# Mutating a nanobody against a Streptomyces carrier domain-containing protein

Target, the carrier domain-containing protein: MTTPDPELLAVVRRHLPELTEDTEITEDSPLAELGLDSMRAVDVLFDIEDTFGVSLPDAALRPDTFNSLGGLRAALEQARVSA

Starting nanobody (numbered sequentially along the chain): QVQLQESGGGLVMTGGSLRLSCAVSGRTSGLVIVAWFRQAPGKEREFVSGMSLLMDETYSADSVKDRFTISRDKTKNTVYLQMNSLKPEDTAVYYCAAQDVRRPGDYRKAESYDYWGQGTQVTVSS

The predicted pose of the binder on its target:
């Protein structure tokens, strides 16, 4: 799982409007340095739940989850398995 | 069912320091911001300092940003307010408050906070 999920990547990109198409985002890219702040993180949360039809558990709502695409993907995968 | 319990208030001389603690218990996941507000007699509750639990960001009112530092101990679910260089105008009841991620709002506005502690008195004497 080295390549980011394109659908998850698209969710994150639409909440980081300062990025260009040329900006590479990897699983480990620090999203805070790319412009993710707390309010945008809440928007990403709701967009993920709407886009993927899941409800993230409250335990996943922490900095480890929002630091990177990898954190978001792990939380999403856990929500899918637990559903 | 989030409970907030402040401690560390008291009487201190001008120029002194205090550290306030806010213990967060109960269902502590799903909080987006923990913040300190204060209310002096005859005044409205005002924002002092806060931190995001989602992005490790901190915020402080301009009047305290050089003197007060907010931090947290993740292992104890405790948020601290270190208050240095205290002045008589810092005298107030200090409240800890928390905002639910599902009801986000302006971190500077008391109305945006869903959970509140009972407050701890800080008195700065001349």

All structures and binding effects here came from computational prediction, not laboratory measurement.

## G30→S + L54→I + M55→I

G30→S + L54→I + M55→I sharply impaired predicted binding. In the starting binder, G30 in CDR1 grazed target D58 and L61. In CDR2, L54 rested against target L61 and F66, while M55 lay across A32, L36, D37, S38, A41 and F66. The candidate could not be placed reliably, possibly because branched isoleucine lacked methionine's flexible reach.

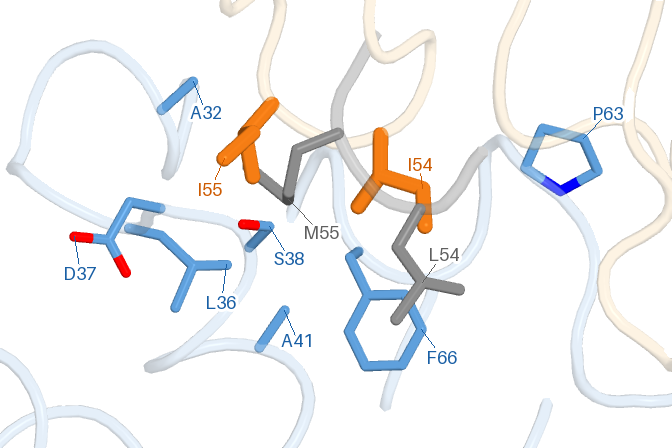
M55→I and L54→I near target L36, A41 and F66, with old side chains gray, new ones orange and target residues blue. The close-ups each come from a single predicted structure, whose polar contacts are dashed; only those that persist from model to model count as bonds in the text.

## G30→S + L54→I + D114→A

The G30→S + L54→I + D114→A variant showed better predicted binding and became the current lead. S30 and I54 kept their predecessors' contacts, and CDR3 position 114 had no steady partner either way. Elsewhere, binder S29 traded packing for a hydrogen bond with target D58, binder V101 met target V42, and binder E57 and Y59 lost hydrogen bonds to target S38.

No single mutation could take the credit, but the overlap with the first candidate pointed to M55→I as the likely problem there.

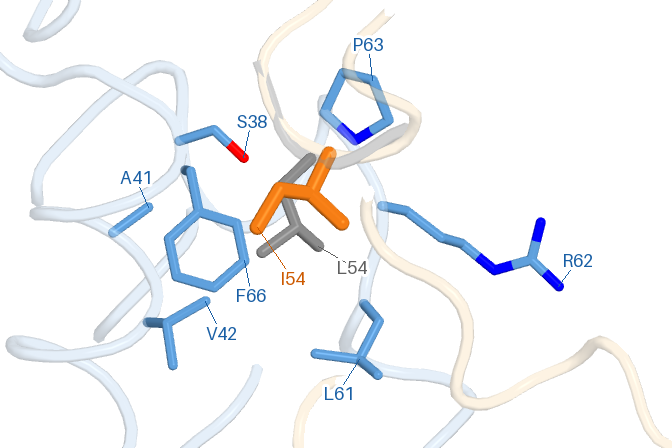
L54→I beside target L61 and F66.

## S29→D + I54→Y

With S29→D + I54→Y, the binder was predicted to grip far more loosely than the current lead, and its position became uncertain. Aspartate put a negative charge where S29 had hydrogen-bonded to acidic target D58. Tyrosine may also have been too bulky for the space beside target L61 and F66.

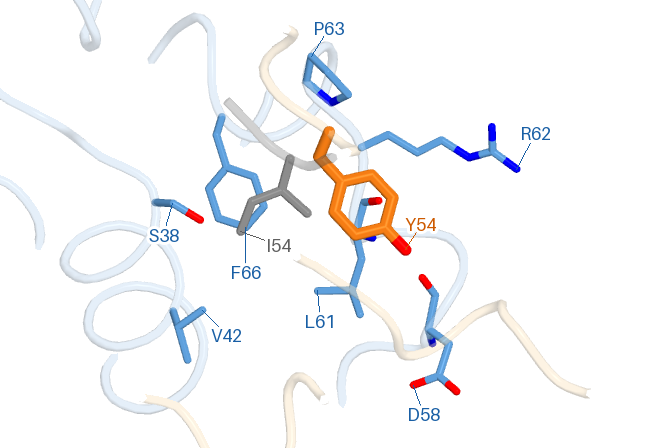
I54→Y laid onto the earlier pose, near target L61 and F66.

## P104→A

The P104→A substitution enhanced predicted affinity and was carried forward. This CDR3 position leaned on target V42 both before and after, so the contacts did not explain the gain. Removing the proline ring may have let the loop settle more comfortably while a methyl group still covered the valine.

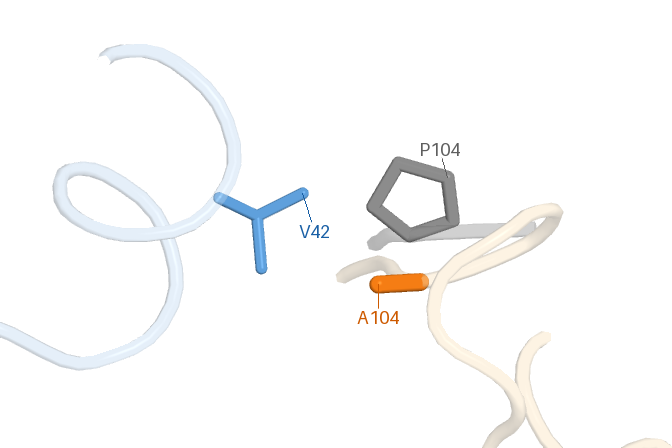
P104→A beside target V42.

## S29→L + Y59→T

S29→L + Y59→T badly impaired modelled binding, leaving no trustworthy complex. Binder S29 had nestled against target D58 and hydrogen-bonded to it, a bond leucine's side chain could not make. Y59 in CDR2 had only brushed target S38, and threonine had less reach. Either mutation could have been responsible.

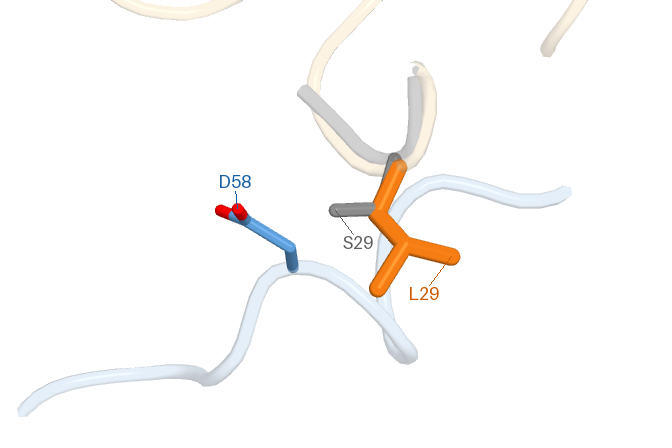
S29→L laid onto the earlier pose, beside target D58.

## I33→L + K109→L

The I33→L + K109→L variant showed better computed binding and took over as the current lead. CDR1 position 33 skimmed target S38 with either side chain, and CDR3 position 109 had no persistent target contact. The new contacts were elsewhere: binder V32 reached target L61, and binder I54 reached target R62. That suggested an indirect adjustment of the loops, though the two mutations were not separated.

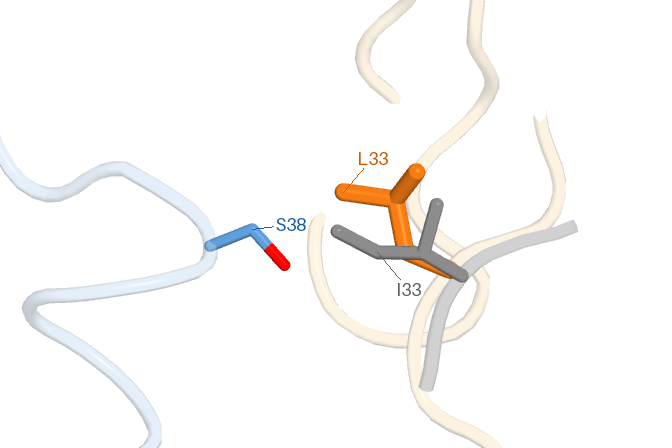
I33→L near target S38.

## S52→D + I54→L

Once S52→D + I54→L was made, the predicted grip was far looser than the current lead's, with no dependable binding position. S52 in CDR2 had hydrogen-bonded to target S38, and I54 had contacted target L61, R62 and F66. Leucine had been accommodated at 54 in the starting design, so suspicion fell on the aspartate, which brought a negative charge near target D37.

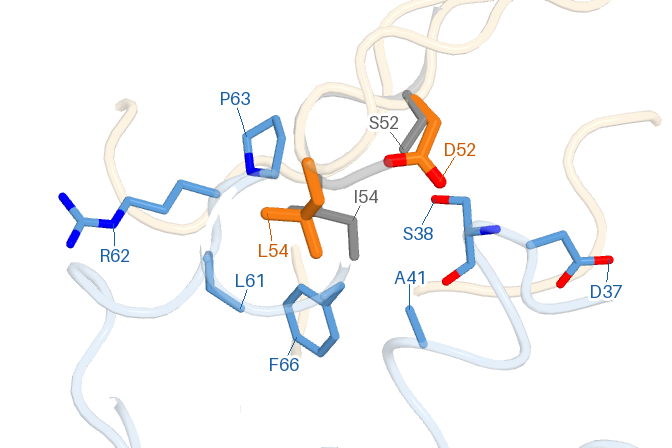
I54→L and S52→D laid onto the earlier pose, near target D37, S38, L61 and F66.

## R102→F + G105→L

The R102→F + G105→L pair greatly reduced predicted affinity, and the binder could not be positioned with confidence. R102 in CDR3 had originally formed a salt bridge with target E49 and a hydrogen bond to the target L56 backbone, but in the current lead it lay against target F46. Phenylalanine may have lacked the reach or charge needed there. Leucine also replaced a flexible glycine that had just grazed target M39.

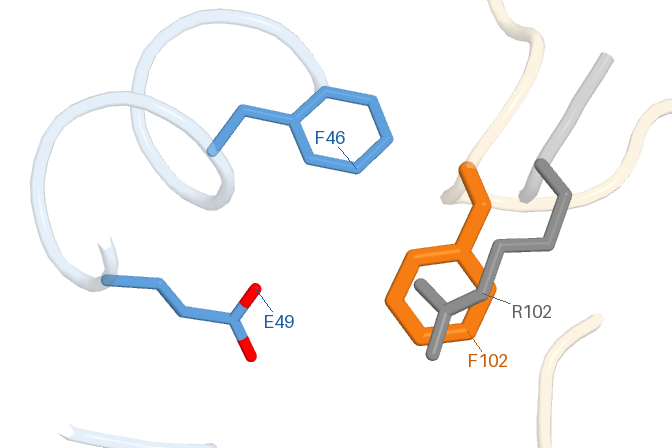
R102→F near target F46 and E49.

## S30→Y + S52→K

S30→Y + S52→K severely impaired predicted binding and gave no convincing pose. Binder S30 had sat at the fringe of target D58 and L61, while S52 had hydrogen-bonded to target S38. Both replacements were much larger, so crowding was plausible at either site.

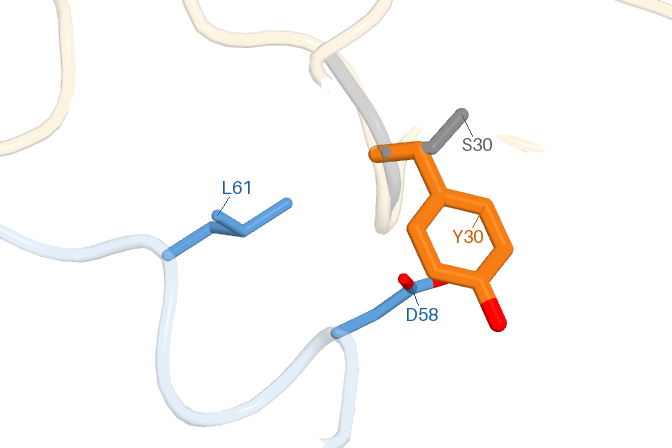
S30→Y laid onto the earlier pose, near target D58 and L61.

## I54→V + D56→Y + G105→N

The I54→V + D56→Y + G105→N variant showed much poorer modelled binding, without a reliable placement. Valine shortened the side chain facing target L61, R62 and F66. Tyrosine added bulk where binder D56 had met target P63, and asparagine replaced the glycine near target M39. The damage could not be pinned on any one of them.

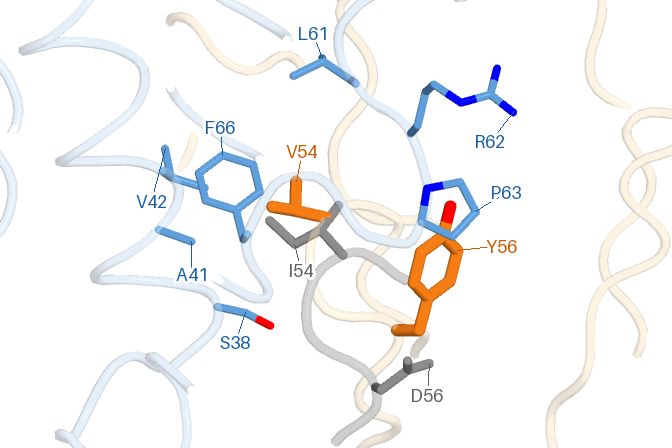
I54→V and D56→Y near target L61, P63 and F66.

## I54→L

With I54→L alone, the binder was expected to hold the target more loosely than the current lead did. Leucine kept target L61 and F66 but lost R62, and binder V32 came away from target L61. The two side chains differ only in where they branch, so isoleucine's shape apparently suited this hydrophobic patch better. The loss was milder than with S52→D + I54→L, further implicating that aspartate.

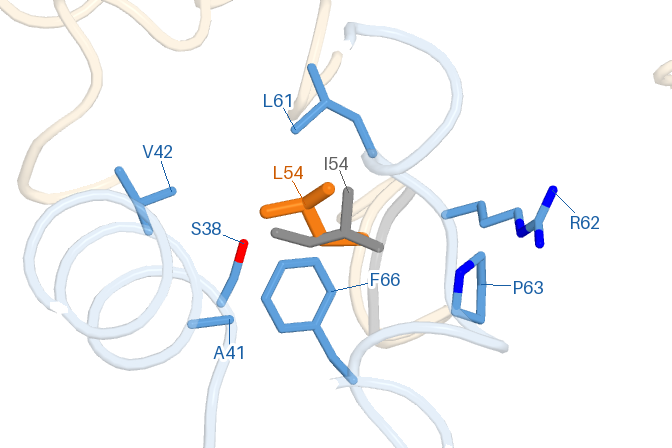
I54→L beside target L61, R62 and F66.

## S29→T + V101→F + R102→K

The S29→T + V101→F + R102→K combination strongly reduced computed affinity. T29 preserved serine's hydrogen bond and packing with target D58. In CDR3, V101 had sat among target V42, F46 and L61, whereas F101 gave up V42 and reached L45. K102 kept the positive charge but made only glancing contact with target F46, and binder I54 lost target R62. Since the CDR1 contact survived, the CDR3 mutations were the likelier cause.

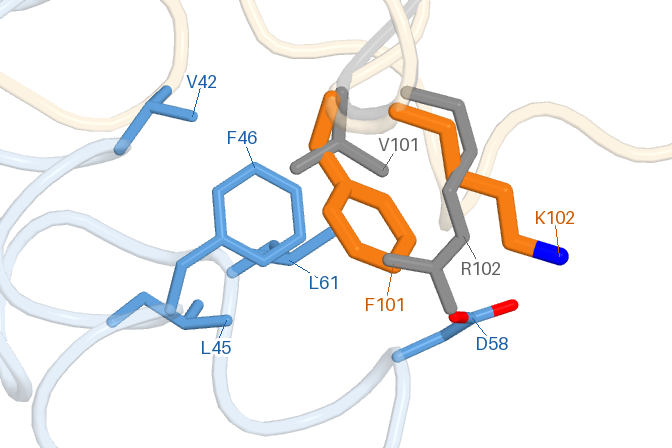
V101→F and R102→K near target V42, L45, F46 and L61.

## A104→V

A104→V impaired predicted binding. Valine kept the contact with target V42 and added target M39, while binder I54 lost target R62. Alanine had now outperformed both proline and valine, suggesting that this spot preferred a small side chain even when a larger one touched more of the target.

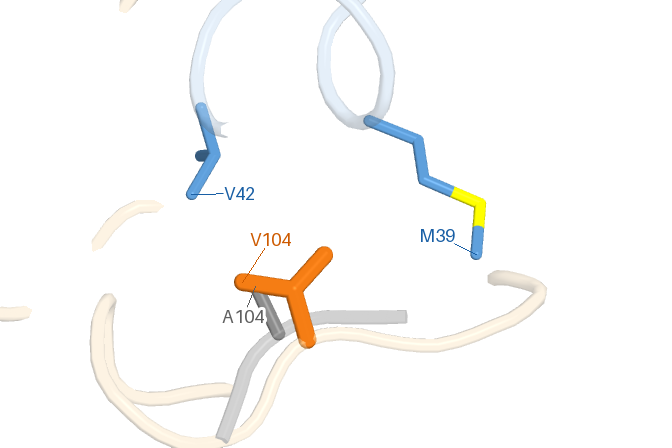
A104→V beside target M39 and V42.

## R102→V

The R102→V variant showed far poorer predicted binding, and no credible complex emerged. This time the loss of the binder's arginine was isolated. Its long side chain and flat, charged tip may have suited the ring of target F46 in a way valine could not. That reading also fit the phenylalanine and lysine candidates, although both carried other mutations.

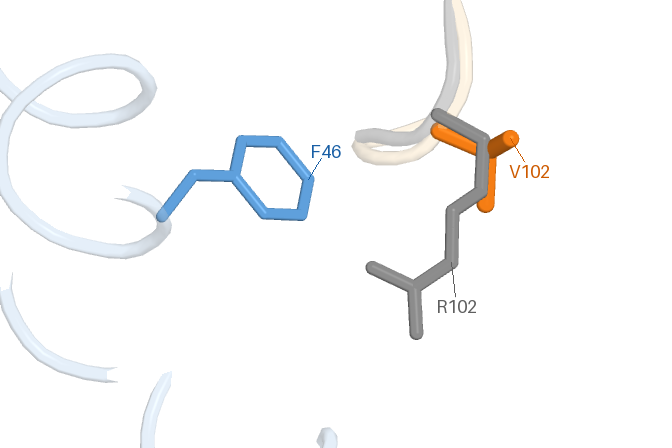
R102→V laid onto the earlier pose, beside target F46.

## S52→N

Once S52→N was made, the modelled grip was far weaker than the current lead's, and the pose was unresolved. Asparagine can form hydrogen bonds, so polarity alone was evidently not enough to replace serine's bond to target S38. Together with the aspartate and lysine candidates, this suggested room for only a small hydroxyl side chain.

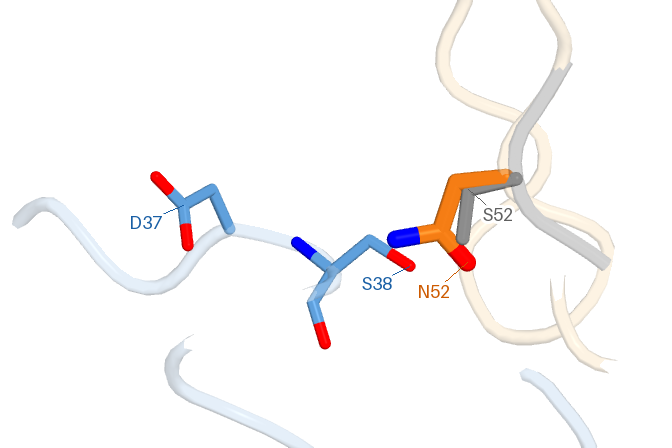
S52→N laid onto the earlier pose, near target D37 and S38.

## S30→D + R102→Q

The S30→D + R102→Q pair reduced predicted affinity steeply and left the binder without a well-defined position. Glutamine removed the charge and some of the length that R102 had presented to target F46. Aspartate, replacing a serine that had lightly touched target D58 and L61, may have added charge repulsion.

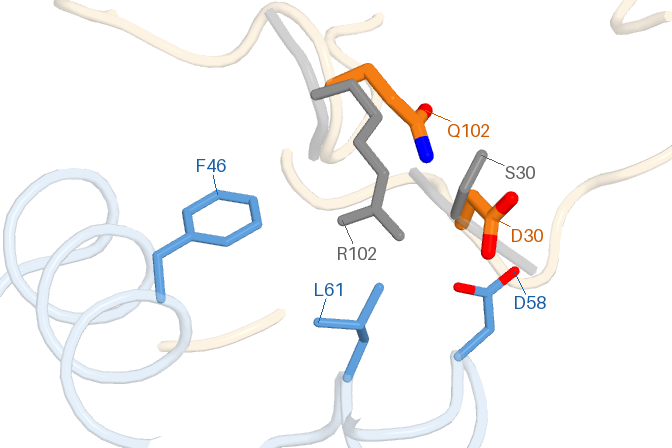
R102→Q and S30→D laid onto the earlier pose, near target F46, D58 and L61.

## E57→L

E57→L improved predicted binding and became the current lead. The CDR2 glutamate had hovered at the edge of target A32, L36, D37 and S38, whereas leucine settled against D37. Binder I54 exchanged target R62 for A41, and binder M55 let go of target D37 and S38. Removing a negative charge beside the target's aspartate probably helped, as may leucine's closer fit.

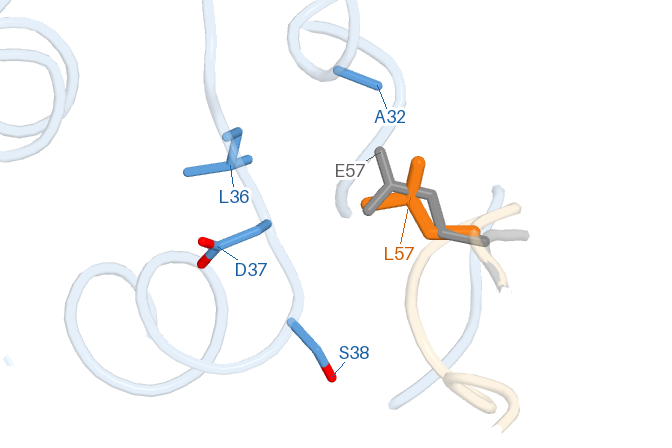
E57→L near target A32, L36, D37 and S38.

## L33→Q + G105→Y

The L33→Q + G105→Y variant showed poorer computed binding. Q33 still brushed target S38 and now also M39. Y105, despite its size, touched target M39 as faintly as glycine had. Neither added a firm contact, and binder I54 lost target A41.

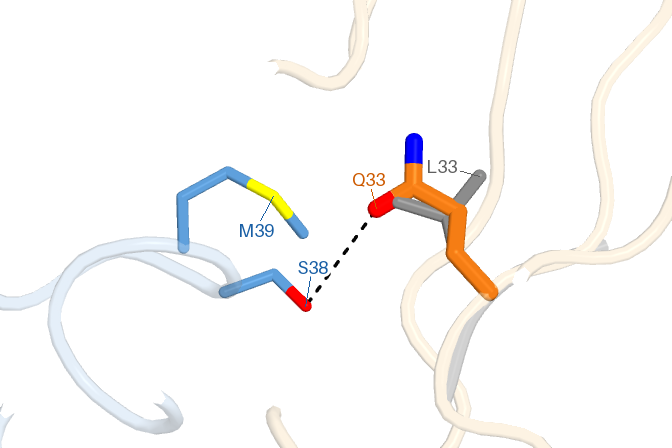
L33→Q near target S38 and M39.

## L33→Q

With L33→Q alone, the binder was again predicted to grip more loosely than the current lead. Position 33 remained at the margin of target S38, and binder I54 even regained target R62, so the contacts did not explain the loss. A hydrophobic residue at 33 may have supported the binder's own loops.

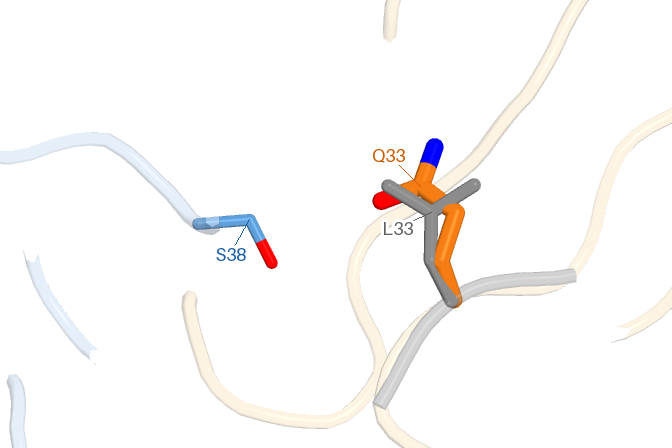
L33→Q near target S38.

## What this target wants from a binder

The best design carried G30→S + I33→L + L54→I + E57→L + P104→A + K109→L + D114→A. It had a confidently modelled interface and far better predicted binding than the starting nanobody.

Final sequence: QVQLQESGGGLVMTGGSLRLSCAVSGRTSSLVLVAWFRQAPGKEREFVSGMSLIMDLTYSADSVKDRFTISRDKTKNTVYLQMNSLKPEDTAVYYCAAQDVRRAGDYRLAESYAYWGQGTQVTVSS

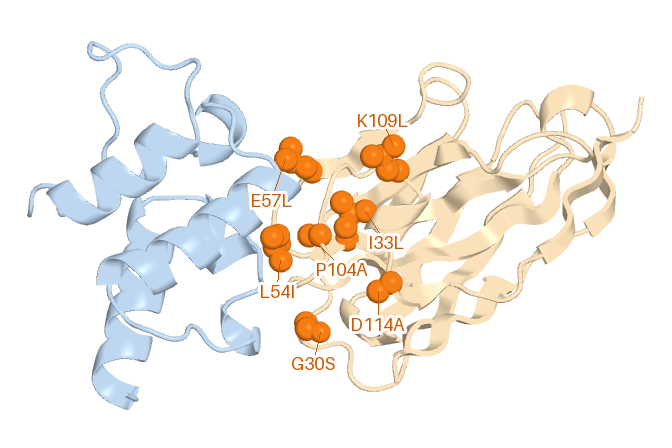
The whole final complex, with the target pale blue, the binder pale orange and side chains that differ from the start as orange spheres.

The predictions favored close-fitting hydrophobic side chains over the target's nonpolar surface. Binder I54 covered target A41, L61 and F66, and flexible M55 spanned A32, L36, A41 and F66. Binder V32 and V101 shared target V42 and L61, with V101 also reaching F46, while small A104 sat against V42.

Around that core, they favored serine at binder 52 for the hydrogen bond to target S38, and leucine over glutamate at 57 beside target D37. Binder S29 bonded to target D58, Y59 bonded to the S38 backbone, and D56 met P63, though none of these was mutated alone. Arginine at 102 and leucine at 33 were worth keeping, even though neither was a prominent contact in the final model.

The predictions argued against enlarging positions 52 or 104, replacing R102, or putting glutamine at 33. Less certainly, they disfavored isoleucine at 55, a bulky ring at 101, and negative charge near target D37 or D58.